# Reading a nanobody interface with a DUF3253 protein

The target is a DUF3253 domain-containing protein from Coraliomargarita sinensis. Its site combines a helical face with nearby loops and the end of the chain.

Target sequence, possibly one domain of the protein: MGMGDRQNIRASILKLLQARQENATICPSEAARDVFDRSEWSARMTLVRDVAAGMASEGQIEFCQKGEAVDPATVRGPVRLRLK

Starting nanobody: QVQLVETGGGLVQAGGSLRLSCAASGSLSSIKAMGWFRQAPGKEREFVATILLSFPFTYYADSVKGRFTISRDNGKNMVYLQMHSLKPEDTAIYYCAASDNVRLKIPRRFLYWGQGTQVTVSS

Numbering is sequential along each chain and follows no antibody scheme. All structures and changes in binding described here are computed, and none is measured.

In the starting model, the binder's CDR2 loop lays Phe55 and Phe57 against the target helix, while CDR3 hydrogen-bonds to target Gln18 and gathers three arginines around target Glu22. Each mutant is made from, and compared with, the incumbent, the best design so far.

## Arg103Trp + Leu104Gly + Arg109Glu

What happens when CDR3 takes on tryptophan, glycine and glutamate together?

Prediction: The mutant ranks far worse, with no reliable placement. The original arginines both form salt bridges with target Glu22, and binder Leu104 rests against target Gln18. Charge repulsion and lost packing are plausible causes, but cannot be separated.

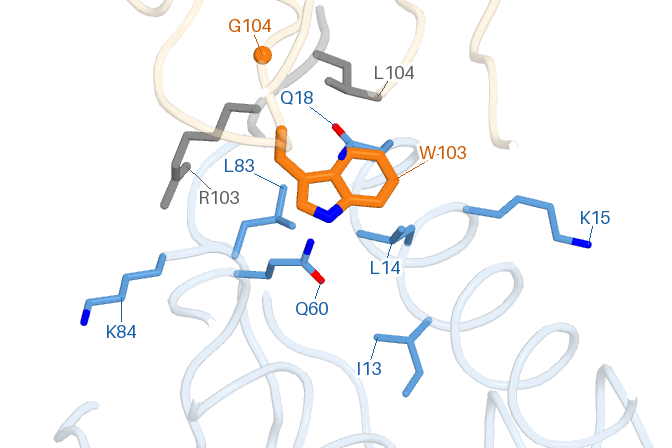
Arg103Trp + Leu104Gly overlaid on the incumbent's pose, with old side chains gray, new ones orange, and target residues, including Gln18 and Leu83, blue. In every panel, a dashed line is a polar contact in that particular model; the text goes by what most predictions agree on, which may be fewer bonds.

## Leu104Phe

How does an aromatic ring fare in place of this CDR3 leucine?

Prediction: The modelled interaction gets much weaker. Leucine lies against target Gln18 and hydrogen-bonds to it through the backbone, whereas the mutant finds no dependable pose. The rigid ring may fit that space poorly.

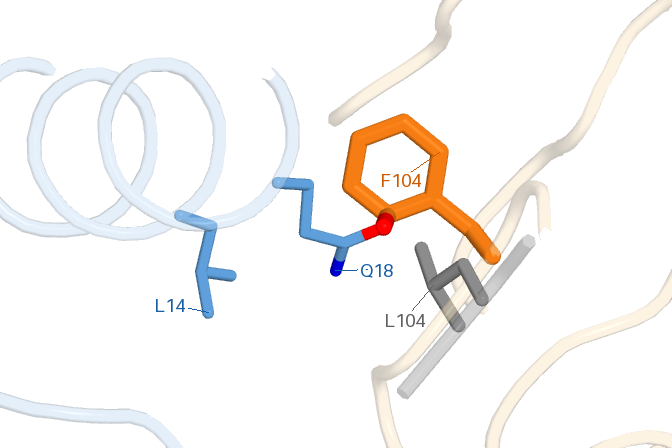
Leu104Phe beside target Leu14 and Gln18.

## Asp100Asn

Does neutralizing this CDR3 aspartate matter?

Prediction: The ranking is essentially unchanged, and the incumbent stays. Neither side chain keeps a lasting contact with the target, which probably explains the indifference.

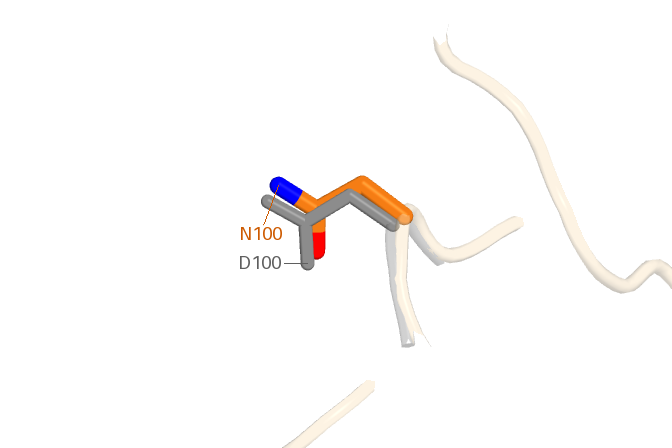
Asp100Asn, with no target residue near enough to draw.

## Ser54Asp + Leu104Phe + Arg109His

What if the same phenylalanine arrives with a CDR2 aspartate and a CDR3 histidine?

Prediction: This mutant ranks worse. The binder sits differently, with its residue 104 leaving target Gln18 for Leu14, Gln60 and Leu83. Binder residue 109 loses its salt bridge to target Glu22, and residue 54 its glancing contact with target Gln60. The new packing apparently fails to compensate.

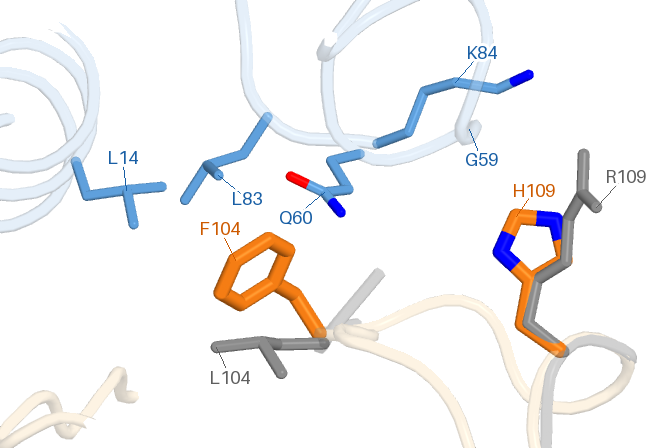
Leu104Phe + Arg109His near target Leu14, Gln60 and Leu83, with the old binder overlaid on the new pose.

## Phe57Val + Tyr59Thr + Val102Ser

What follows from smaller side chains across CDR2 and CDR3?

Prediction: The modelled interface deteriorates sharply, leaving no convincing pose. In the incumbent, Phe57 and Tyr59 lie along the target helix, and Val102 meets target Gln60. Shrinking all three probably sacrifices buried nonpolar surface.

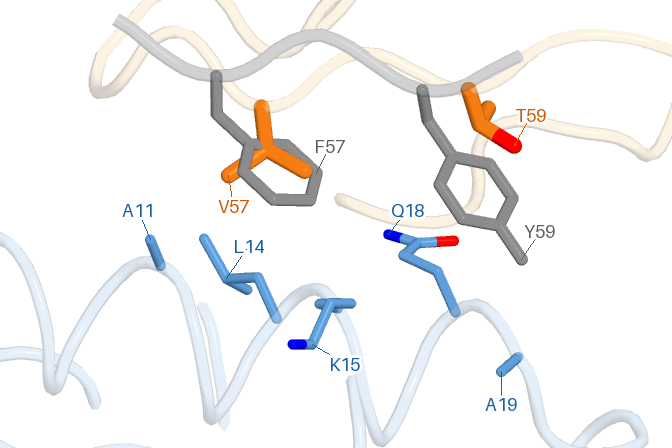
Phe57Val + Tyr59Thr facing target Ala11, Leu14, Lys15, Gln18 and Ala19.

## Phe57Gln

And if this CDR2 ring alone becomes glutamine?

Prediction: The mutant comes out far behind. Phenylalanine covers target Ala11, Leu14, Lys15 and Gln18; with glutamine, the binder cannot be placed reliably. A flexible amide seems a poor match for the hydrocarbon surface these residues offer.

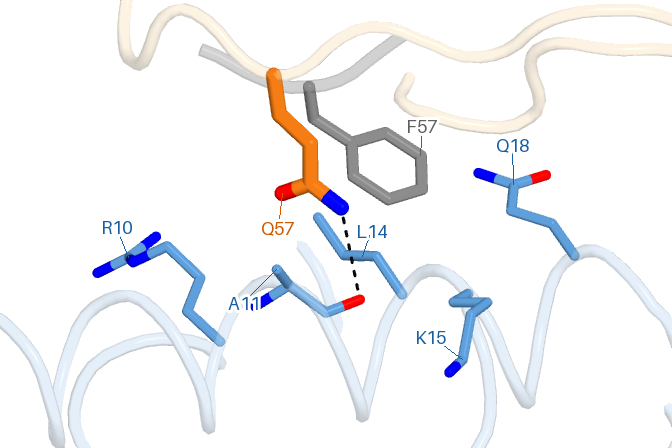
Phe57Gln beside target Ala11, Leu14, Lys15 and Gln18.

## Arg103Tyr + Leu104Asp + Lys105Arg

How does CDR3 respond to three consecutive substitutions?

Prediction: The design ranks far worse, and its pose is uncertain. Originally, binder Arg103 reaches target Glu22, Asn23, Leu83 and Lys84, while binder Leu104 and Lys105 hydrogen-bond to target Gln18. Putting a charge where leucine packs could be costly, though that substitution is not isolated.

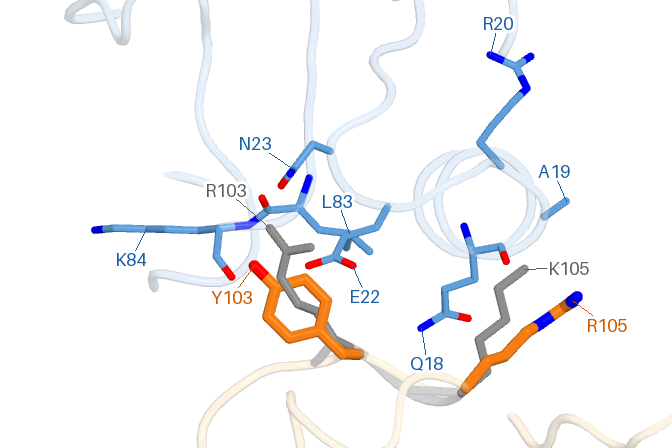
Arg103Tyr + Lys105Arg near target Gln18, Glu22, Asn23 and Leu83.

## Val102Leu

What does one extra carbon do at this CDR3 position?

Prediction: The modelled interaction gets stronger, and this mutant becomes the incumbent. Both residues press against target Gln60 and hydrogen-bond through the backbone to target Gln18. The unchanged contacts do not explain the gain, although leucine's longer reach may give a closer fit.

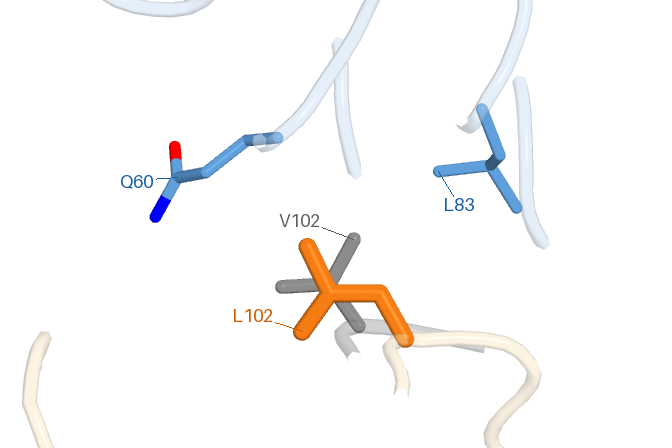
Val102Leu beside target Gln60 and Leu83.

## Leu104Tyr + Arg108Tyr + Arg109Phe

Suppose CDR3 receives three aromatic rings: what then?

Prediction: This combination falls far behind, without a trustworthy pose. It replaces two salt-bridge partners of target Glu22 and enlarges the residue beside target Gln18. Lost charge pairing, crowding or both may be responsible.

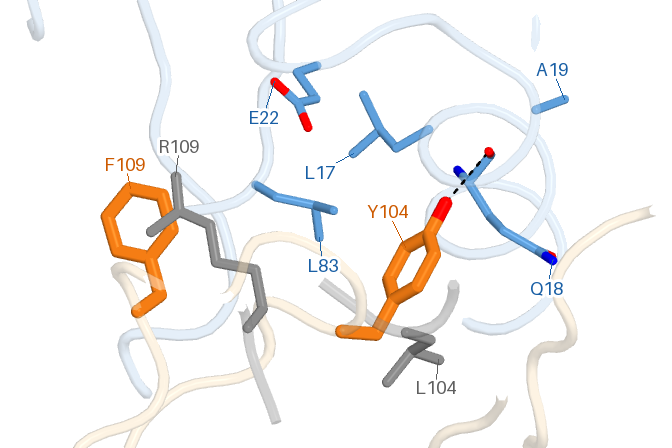
Leu104Tyr + Arg109Phe near target Gln18, Glu22 and Leu83.

## Tyr59Val + Leu102Ile + Arg108Met

How do these nonpolar replacements in CDR2 and CDR3 compare?

Prediction: The modelled interface deteriorates. Binder Val59 still touches target Gln18 but lacks tyrosine's hydrogen bond to the target Ala19 backbone, and binder Met108 gives up the salt bridge to target Glu22. Added packing, from binder Ile102 to target Leu83 and binder Lys105 to target Gln18, seems insufficient in return.

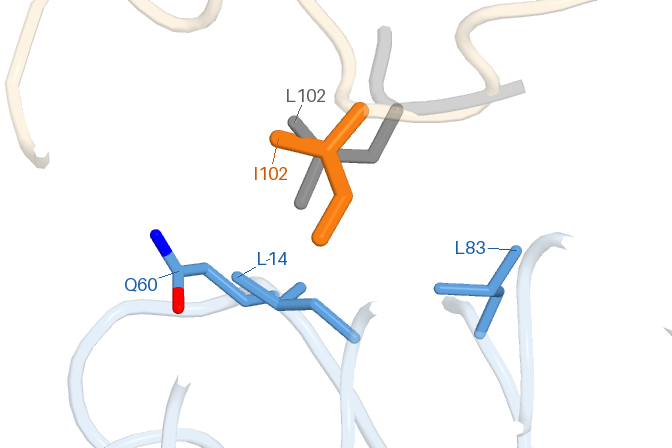
Leu102Ile among target Leu14, Gln60 and Leu83.

## Arg109His

What does histidine do on its own at this CDR3 position?

Prediction: The two designs rank about level, so arginine stays. Its salt bridge to target Glu22 becomes a hydrogen bond from histidine, suggesting that a polar partner can serve here without a full positive charge.

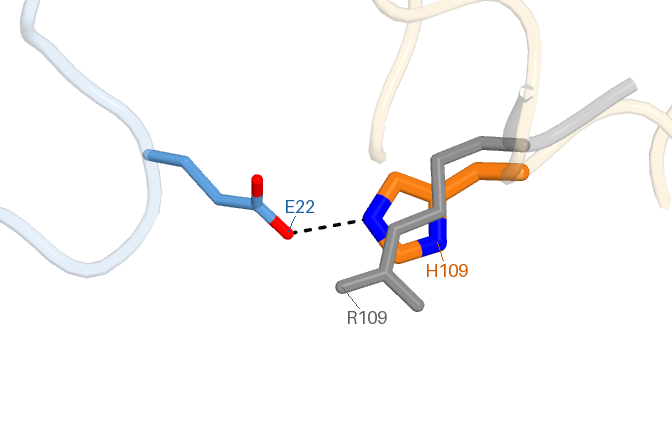
Arg109His beside target Glu22.

## Leu102Tyr

What happens when this CDR3 leucine becomes tyrosine?

Prediction: Modelled binding gets much weaker. Yet tyrosine keeps both the backbone hydrogen bond to target Gln18 and the packing against target Gln60. The contacts leave this result unexplained.

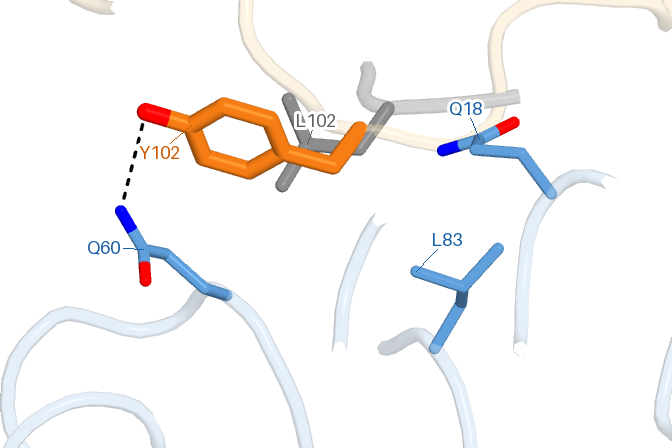
Leu102Tyr with target Gln18, Gln60 and Leu83.

## Leu102Pro

And proline at the same position?

Prediction: It ranks far worse, with no settled pose. Leucine uses its backbone to hydrogen-bond to target Gln18. Proline restricts backbone angles and lacks an amide hydrogen, so it may disrupt that arrangement.

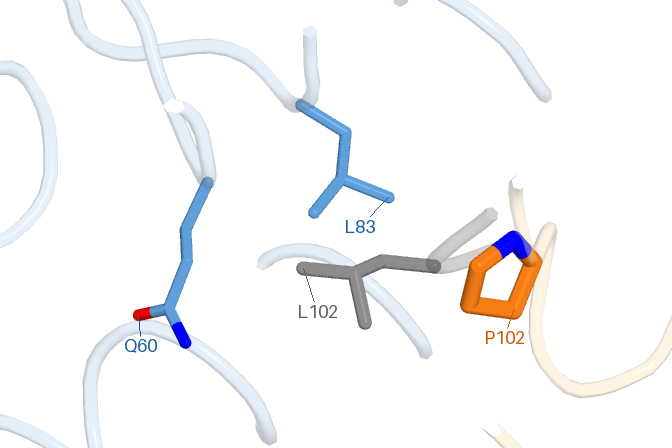
Leu102Pro overlaid on the incumbent's pose, near target Gln60 and Leu83.

## Leu52Phe + Phe55Leu + Phe57Pro

What comes of redistributing the rings in CDR2?

Prediction: The modelled interface deteriorates severely, and no clear placement emerges. Binder Leu52 only grazes target Leu14, whereas binder Phe55 and Phe57 span the target helix from Gln7 to Gln18. Losing those rings is a likely cause, and proline may also distort the loop.

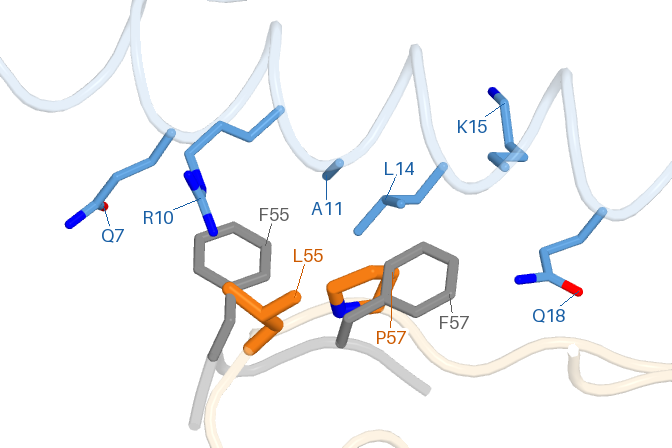
Phe55Leu + Phe57Pro along target Gln7, Arg10, Ala11, Leu14 and Gln18.

## Lys32Arg + Asn101Thr + Leu102Val

How does a return to valine fare alongside other substitutions in CDR1 and CDR3?

Prediction: The mutant comes out behind. Binder Arg32 gains hydrogen bonds to the backbone of target Glu58 and Gly59, while binder residue 101 stays unengaged and residue 102 keeps its partners. Undoing the earlier leucine gain may outweigh the new bonds.

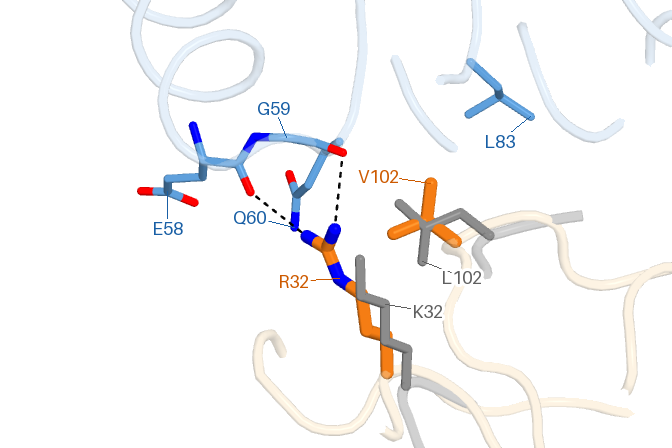
Leu102Val + Lys32Arg near target Glu58, Gly59, Gln60 and Leu83.

## Arg103Leu + Leu104Gln + Arg108Tyr

What if two CDR3 arginines turn neutral and a leucine turns polar?

Prediction: The modelled interaction gets far weaker, and the pose is unresolved. Both original arginines pair with target Glu22, and binder Leu104 leans on target Gln18. Disturbing both anchors at once may be the problem.

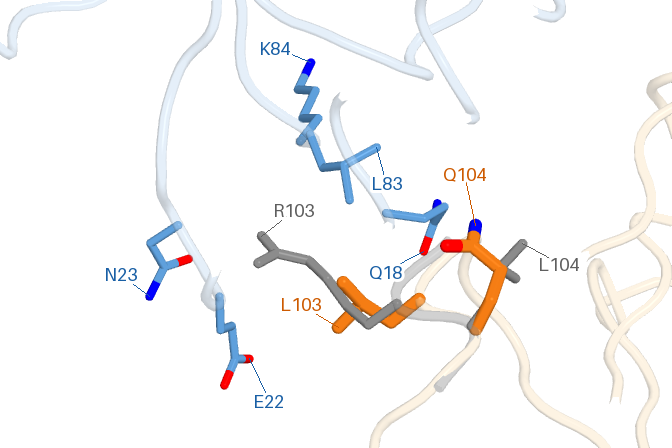
Arg103Leu + Leu104Gln overlaid on the incumbent's pose, near target Gln18, Glu22 and Asn23.

## Tyr59Leu + Leu102Phe + Arg103Tyr

What happens when CDR2 gives up a ring and CDR3 takes on two?

Prediction: The modelled interface improves, and all three substitutions enter the incumbent. Binder Leu59 keeps its packing against target Gln18 but loses the bond to Ala19. Binder Phe102 retains leucine's contacts and adds a backbone-to-backbone hydrogen bond with target Lys84.

Binder Tyr103 gives up arginine's salt bridge but nestles against target Glu22, Asn23, Leu83 and Lys84, hydrogen-bonding to Asn23 and Leu83. Binder Arg109 also gains packing with target Glu22 and a hydrogen bond to Asn23. A closer fit near the target's chain end may explain the gain, but no single substitution can claim it, and Arg103Tyr also appears in an earlier, losing combination.

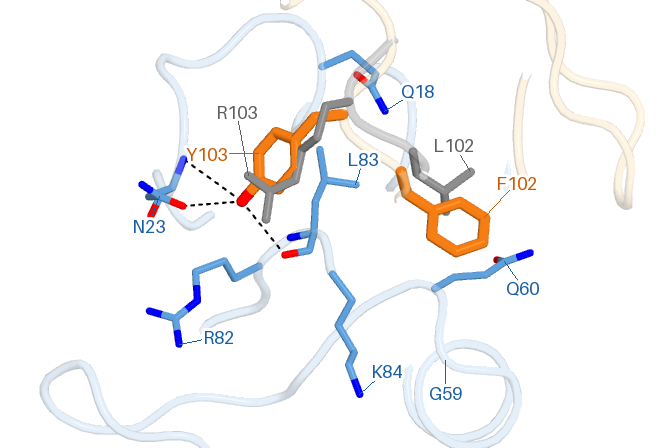
Arg103Tyr + Leu102Phe among target Gln18, Asn23, Gln60, Leu83 and Lys84.

## Phe102Val + Tyr103Asn + Arg109Glu

How does CDR3 handle two smaller side chains and a charge reversal?

Prediction: The mutant ranks far worse and has no credible pose. The incumbent's two rings engage target Gln60 and the chain end, and its Arg109 pairs with target Glu22. Reduced packing and repulsion between glutamates could both contribute.

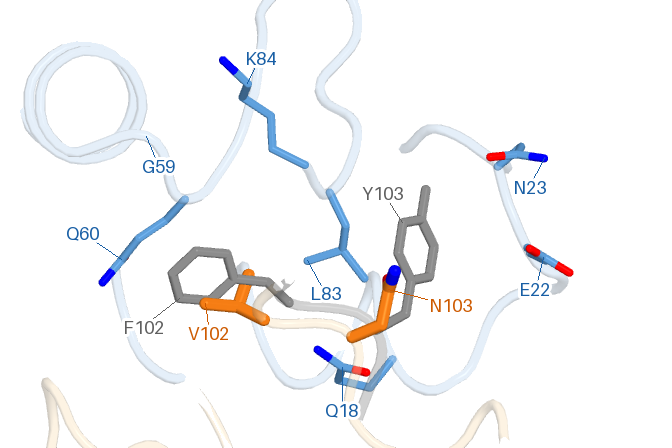
Tyr103Asn + Phe102Val overlaid on the incumbent's pose, near target Asn23, Gln60, Leu83 and Lys84.

## Tyr59Leu + Val102Phe + Arg103Tyr: the resulting design

The best design overall carries these three substitutions. It ranks far better than the start, and its interface is predicted with confidence.

Final sequence: QVQLVETGGGLVQAGGSLRLSCAASGSLSSIKAMGWFRQAPGKEREFVATILLSFPFTLYADSVKGRFTISRDNGKNMVYLQMHSLKPEDTAIYYCAASDNFYLKIPRRFLYWGQGTQVTVSS

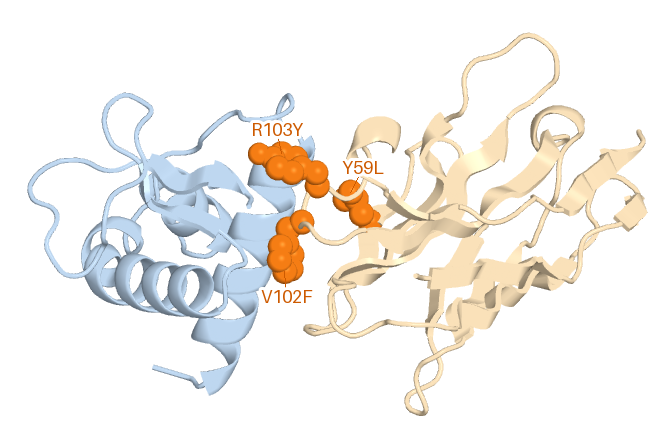
The whole complex, target pale blue and binder pale orange, with Tyr59Leu + Val102Phe + Arg103Tyr as orange spheres.

So what does this target want? Along its helix, the predictions favor broad nonpolar cover from binder Phe55 and Phe57, with the most direct evidence for Phe57. Around target Gln18, they favor preserving the backbone hydrogen bonds from binder positions 102 and 104, with leucine at 104. Position 102 suits leucine, or phenylalanine in the company of binder Leu59 and Tyr103, the latter offering both a ring and hydrogen bonds to target Asn23 and Leu83.

Beside target Glu22, the predictions favor positive or hydrogen-bonding partners: arginine at binder position 108, and arginine or histidine at 109. In the binder, they argue against glutamine at 57, proline or tyrosine at 102 and phenylalanine at 104, and, on the weaker evidence of combined substitutions, against acidic side chains at 104 or 109.